The target is the forespore capture DNA-binding protein RefZ, from Bacillales.

Target sequence: MRKNSKAAIIDAAIYLFNTKGFNGTSVRDIAARADVNAANISYYFQNKNGLLENCFTVFFESYLKELEKGFSFLEYGPEYCLNAMVENVLRYQCENIQLTRFILREMTIDSQVVREIMSTYHVKERYMFKKVLEAGIENGEFKKHSVQYSILQLKGLLQMPFLNTHYVTEVLHVQPHEKYFADKYSDEISHWIKGTLCTEQQAHQKMLINI

Starting minibinder sequence: GMSLEEAVRLYLTVAKARKRRAEAGLTDGPEGDEVEAILDELDNIALDVMYEFWQIIPMRDVREVYRRVEREL

A model of the two together, with the target as the first chain:
Amino acid sequence: MRKNSKAAIIDAAIYLFNTKGFNGTSVRDIAARADVNAANISYYFQNKNGLLENCFTVFFESYLKELEKGFSFLEYGPEYCLNAMVENVLRYQCENIQLTRFILREMTIDSQVVREIMSTYHVKERYMFKKVLEAGIENGEFKKHSVQYSILQLKGLLQMPFLNTHYVTEVLHVQPHEKYFADKYSDEISHWIKGTLCTEQQAHQKMLINI
Amino acid sequence: GMSLEEAVRLYLTVAKARKRRAEAGLTDGPEGDEVEAILDELDNIALDVMYEFWQIIPMRDVREVYRRVEREL
């Protein structure tokens, strides 16, 4: 990690944006936490909005790379592929939990950067999910269903652990920051995929192979 | 075949049409479903082409095409 530099500023910003919100955080707050002069922030990012845009770009570029790695397994079957996609992005989100929490919360605000993400990165994400789901319907691995609603459900499952932190950690006592959470929760989503999306034939066959 | 700009234009045109239909209350029911299925086929055609370009063109260049086409629509 670069000493007292761009990375330190990003880390400070993510922390403060998560604890005080974007609007509640000043450049001065970020500089103080990063132990840098405010001029360093201007140098790397111009202003708070430039820093925000950098956070979005870093998150979505990395997120989509992980999703694409899973998508590359489509030739091994749609169910296998979908599980790989889910596992890869969930692991990325858990490994980058503070950035994930910030980005997902900020995505609820109507802004120019959010609109760009929706029209580009999210369209690419939707394309990959749609292709896997349609392939599974066509080849008999998945039940015939609404692809749009299945994507909505998958997105809900993937995002919920990182959105309502108090509910998740203090009411449900689920801890996304824990070492084994990503593996345990990926397994839960895998059961949901098998039980909800897969045909009965696929559900029985996959279970026997995995033993 | 179709250029990246042509595919993006098709995609955005379809997306705009689906939004207008939803605002007009035309997407519900059997006739609404039939039209939405046709629009979904056009969406698939556009995105299949766009996906091929995503493999060889940086996303920042793809984003610039989106911005340009969106301003024209």

All structures and binding changes described here are a computational model's predictions, not experimental observations.

What happens when the binder takes Trp54→Lys and Tyr66→Ala together? The pair is predicted to be severely damaging. In the starting design, Trp54 on helix 2 lies against the target's Val123, Lys124 and Tyr127. Tyr66 on helix 3 covers RefZ's Ser119 and Thr120 and hydrogen-bonds to the Ser119 backbone. The mutant cannot be placed reliably on the target, so its contacts are unknown. Losing so much aromatic surface is a likely cause, though neither mutation can be blamed alone. The starting design remains the baseline.

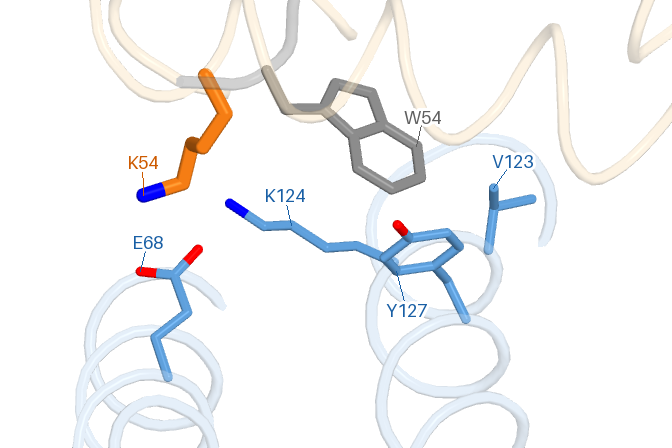
Trp54→Lys, with the old side chain in gray, the new one in orange, and the target's Glu68, Val123, Lys124 and Tyr127 in blue. The close-ups each come from a single predicted structure, whose polar contacts are dashed; the description keeps to bonds found in a majority of the models.

How does Arg67→Leu, on helix 3, fare? It is predicted to be strongly advantageous, and this mutant becomes the baseline. Arginine forms a salt bridge with the target's Glu116, whereas leucine simply rests against that residue. Elsewhere, the binder's Tyr51, Trp54 and Met59 gain contacts with RefZ's Met128, Thr120 and Glu61, respectively. Trp54 leaves the target's Tyr127, and salt bridges disappear between binder Asp43 and target Lys130 and between binder Arg63 and target Glu116. A compact nonpolar side chain may let the helices settle into a fit worth more than the lost charge pairs.

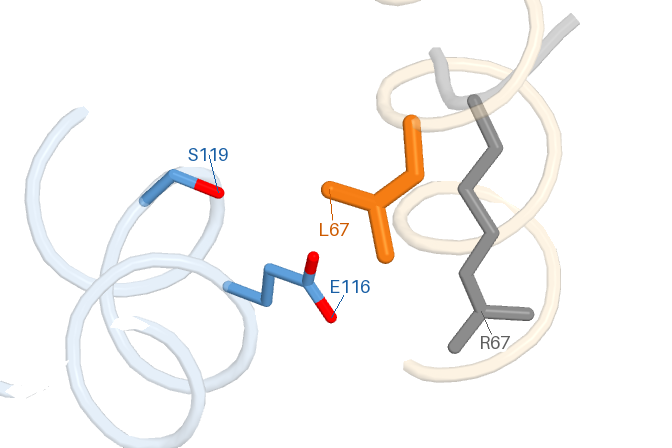
Arg67→Leu beside the target's Glu116 and Ser119.

What about Val62→Asn, on the same helix? This mutation is predicted to be highly damaging and is not kept. Both side chains only graze the target's Thr120, but the contacts that the binder's Tyr51, Trp54 and Met59 gained with Leu67 give way to others. Asparagine is polar and a poor helix former, so it may disturb the binder's own packing and shift the interface indirectly.

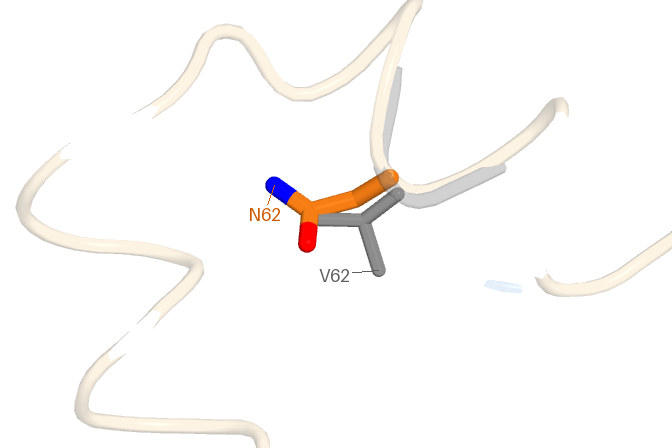
Val62→Asn, with no target residue near enough to be shown.

Does Asn44→Ser on helix 2 make a difference? It is predicted to be tolerated, with essentially no change, so the baseline keeps asparagine. Asn44 hydrogen-bonds to the target's Lys130 and Glu134, while the shorter serine reaches only Lys130. The bond to Glu134 therefore seems dispensable.

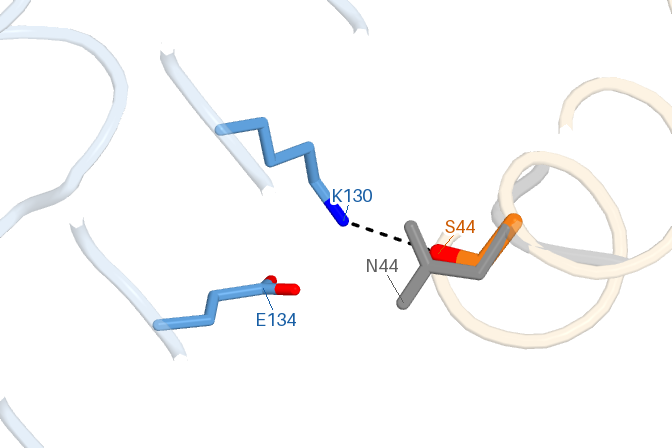
Asn44→Ser with RefZ's Lys130 and Glu134.

What does Arg63→Val do on helix 3? The model predicts it to be damaging, and arginine stays. Arg63 forms a salt bridge with the target's Glu53 and lays its long side chain along Ile117 and Thr120. Valine retains only the Thr120 contact, and the binder's Met59 shifts from RefZ's Glu61 and Leu64 toward Thr120 and Lys124. Both reach and positive charge probably matter here.

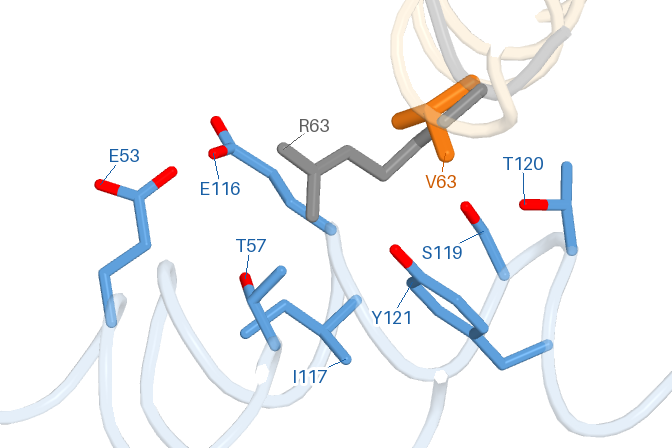
Arg63→Val among target residues including Glu53, Ile117 and Thr120.

How does the binder respond to Met59→Leu, also on helix 3? The swap is predicted to be damaging, leaving the baseline as it is. Methionine touches the target's Glu61, Leu64 and Tyr121. Leucine trades Leu64 for Lys124, and the binder's Trp54 loses contact with RefZ's Thr120. Although both residues are hydrophobic, branched leucine may fit this surface less well than flexible methionine.

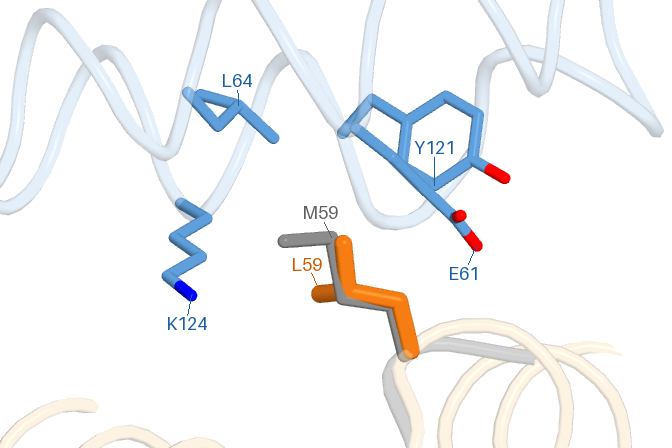
Met59→Leu near the target's Glu61, Leu64, Tyr121 and Lys124.

What comes of combining Asp43→Glu on helix 2 with Arg63→Gly? Together they are predicted to be severely damaging, and neither is carried forward. Glu43 preserves aspartate's salt bridge to the target's Arg126. Gly63, however, gives up RefZ's Glu53 and Ile117 and scarcely reaches Thr120. The binder's Tyr66 gains contact with target Val123, but its Arg18 comes close to the similarly charged Arg126. The lost contacts point toward glycine, although this mutant cannot separate the two mutations.

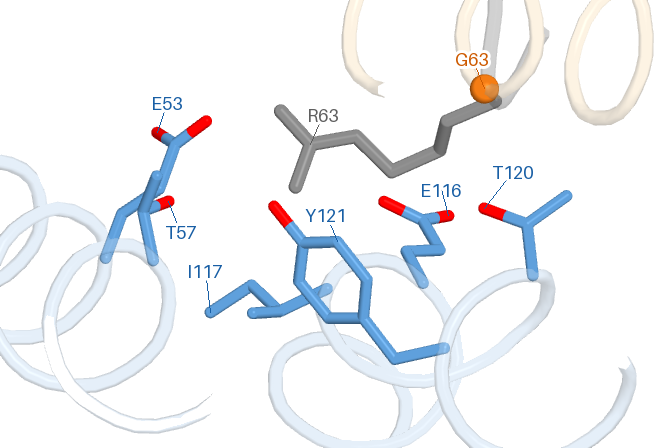
Arg63→Gly with target residues including Glu53, Ile117 and Thr120.

And what of Glu41→Arg on helix 2 together with Met59→His? This combination is predicted to be advantageous, and both mutations join the baseline. Position 41 has no lasting contact with RefZ before or after. Histidine lets go of the target's Glu61 and Leu64, keeps Tyr121, and settles against Thr120 and Lys124, with a hydrogen bond to Thr120. A flat, polar ring plausibly suits these partly polar neighbors, but the charge reversal at 41 could also contribute.

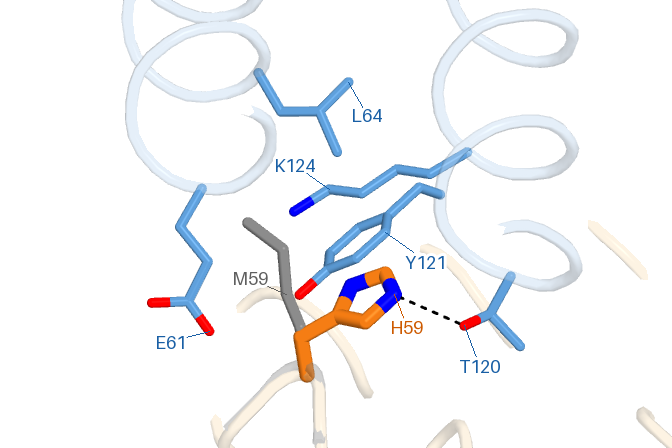
Met59→His amid RefZ's Glu61, Leu64, Thr120, Tyr121 and Lys124.

Does moving a methyl group, as in Leu47→Ile on helix 2, matter? The change is predicted to be damaging, so leucine stays. Both residues sit against the target's Val123 and Tyr127, and the contacts do not explain the difference. Isoleucine branches closer to the backbone, which may be less comfortable in this helix.

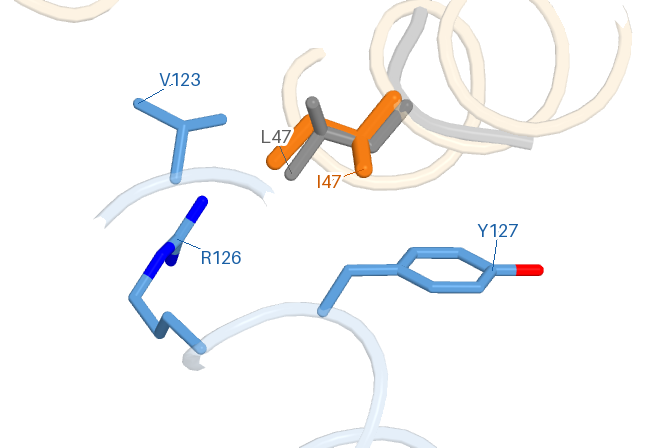
Leu47→Ile beside the target's Val123, Arg126 and Tyr127.

What is the effect of Leu67→Asp? Aspartate is predicted to be damaging here and is not adopted. Leucine's contact with the target's Glu116 vanishes with nothing stable in its place, and the binder's His59 loses touch with RefZ's Lys124. A short, negative side chain offers little packing surface and is probably repelled by the glutamate.

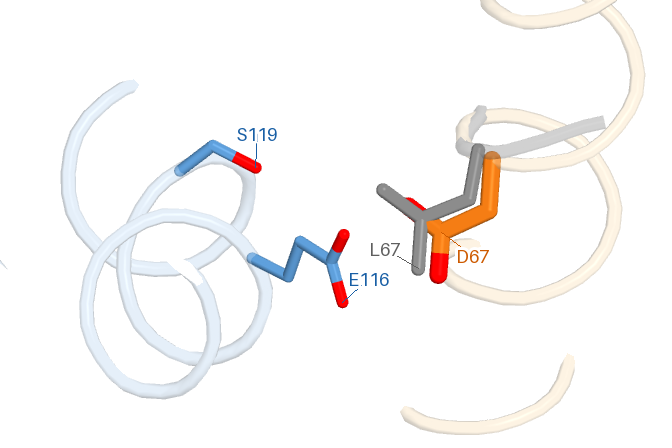
Leu67→Asp with RefZ's Glu116 and Ser119.

How does Asp43→Leu compare with the baseline? It is predicted to be highly damaging, and aspartate is retained. The salt bridge to the target's Arg126 dwindles to a glancing touch. Nearby, the binder's Asn44 loses its hydrogen bonds to RefZ's Lys130 and Glu134, and Leu47 parts from target Val123. The charge pair appears to hold this stretch of helix 2 in place.

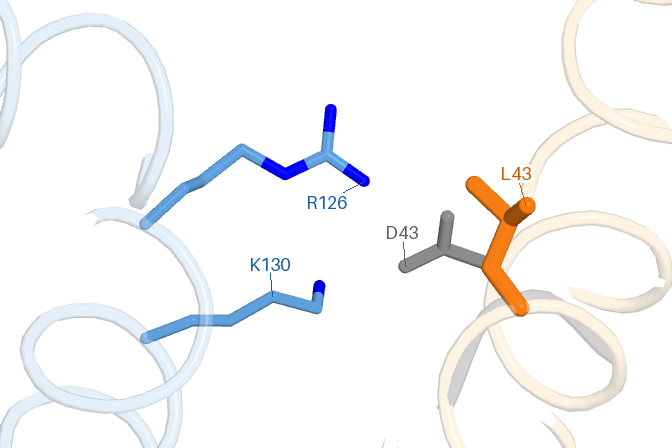
Asp43→Leu near the target's Arg126 and Lys130.

What follows from Arg18→Pro in helix 1? Proline is predicted to be tolerated, with about the same result as the baseline, which stays unchanged. Arginine only brushes the target's Gln148, and proline makes no persistent contact, though the binder's Leu47 loses its contact with RefZ's Val123. Proline usually disrupts helices, so this position may be too peripheral for that to affect predicted binding.

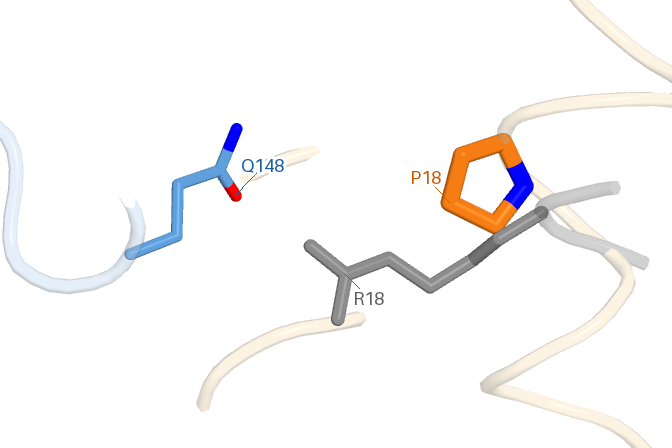
Arg18→Pro alongside the target's Gln148.

Where does Asp48→Phe on helix 2 lead? The mutation is predicted to be damaging and is set aside. Aspartate hydrogen-bonds to the target's Tyr127 and forms a salt bridge with Lys131. Phenylalanine can do neither and only skims Tyr127, while the binder's Arg63 loses its packing against RefZ's Ile117. This spot seems to reward polar partners over hydrophobic bulk.

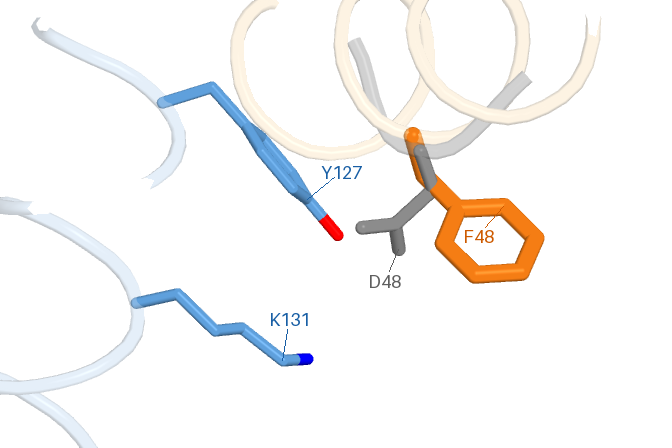
Asp48→Phe with RefZ's Tyr127 and Lys131.

What does Arg63→Gly do by itself? It is predicted to be damaging, so Arg63 remains. The salt bridge to the target's Glu53 goes, along with packing against Ile117 and a hydrogen bond to its backbone, leaving faint contact with Thr120. As with valine, losing arginine's reach and charge is the likely cost. The larger penalty of the earlier pair hints that Asp43→Glu added harm, but the baselines differ.

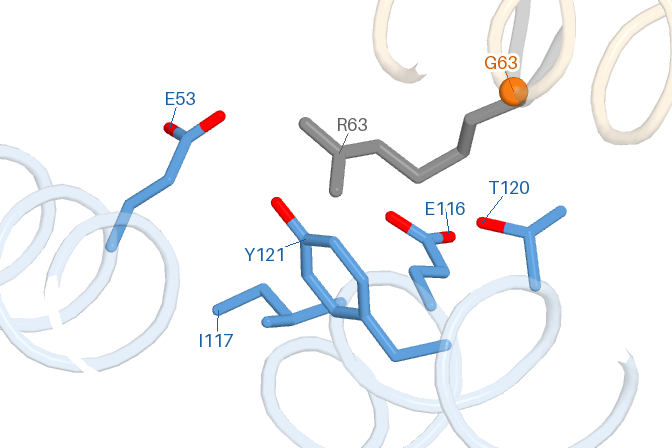
Arg63→Gly among the target's Glu53, Glu116, Ile117, Thr120 and Tyr121.

How does Asp33→Arg on helix 2 turn out? It is predicted to be advantageous and enters the baseline. Neither residue makes sustained contact with RefZ, so the contacts offer no explanation. An effect on the binder's overall charge or helix stability is possible.

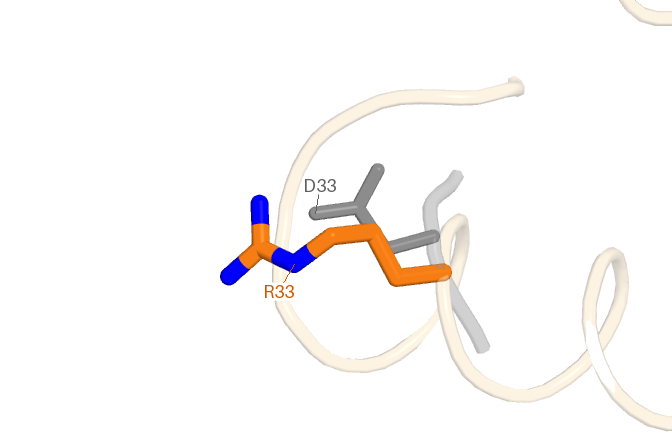
Asp33→Arg, with no target residue close enough to appear.

The best design of the series carries Asp33→Arg, Glu41→Arg, Met59→His and Arg67→Leu. Together these are predicted to be strongly advantageous over the start, and the interface is modelled with confidence.

Final minibinder sequence: GMSLEEAVRLYLTVAKARKRRAEAGLTDGPEGREVEAILDRLDNIALDVMYEFWQIIPHRDVREVYLRVEREL

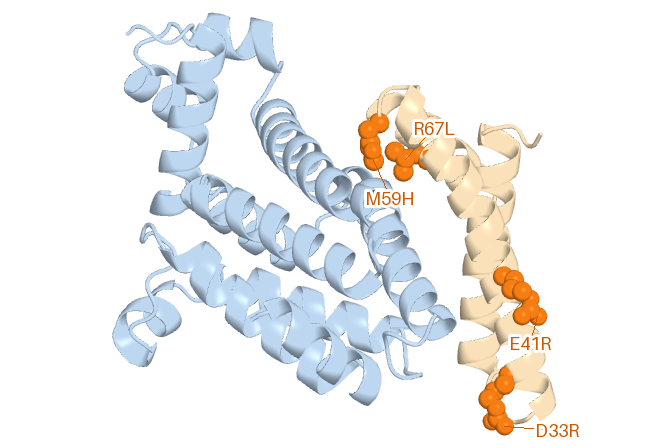
The final complex, with RefZ in pale blue, the binder in pale orange, and side chains that differ from the start as orange spheres.

For RefZ, the predictions favor a binder with a hydrophobic and aromatic center flanked by charge pairs. On helix 2, Leu47, Tyr51 and Trp54 cover the target's surface around Val123, Lys124 and Tyr127, joined by Tyr11 from helix 1. Aspartates at binder positions 43 and 48 meet RefZ's Arg126 and Lys131, while position 44 accepts either asparagine or serine. On helix 3, the favored set is arginine at 63 reaching target Glu53, tyrosine at 66 over target Ser119 and Thr120, and leucine at 67 against target Glu116. Histidine at 59 is favored in the company of Arg41, and arginine is preferred to aspartate at 33, away from the interface.

The predictions argue against making the binder's Asp43 or Asp48 hydrophobic, shortening Arg63, putting a charge at 67, or removing Trp54 and Tyr66 together. Even changes that roughly preserve size, such as isoleucine at 47, leucine at 59 and asparagine at 62, are expected to weaken binding.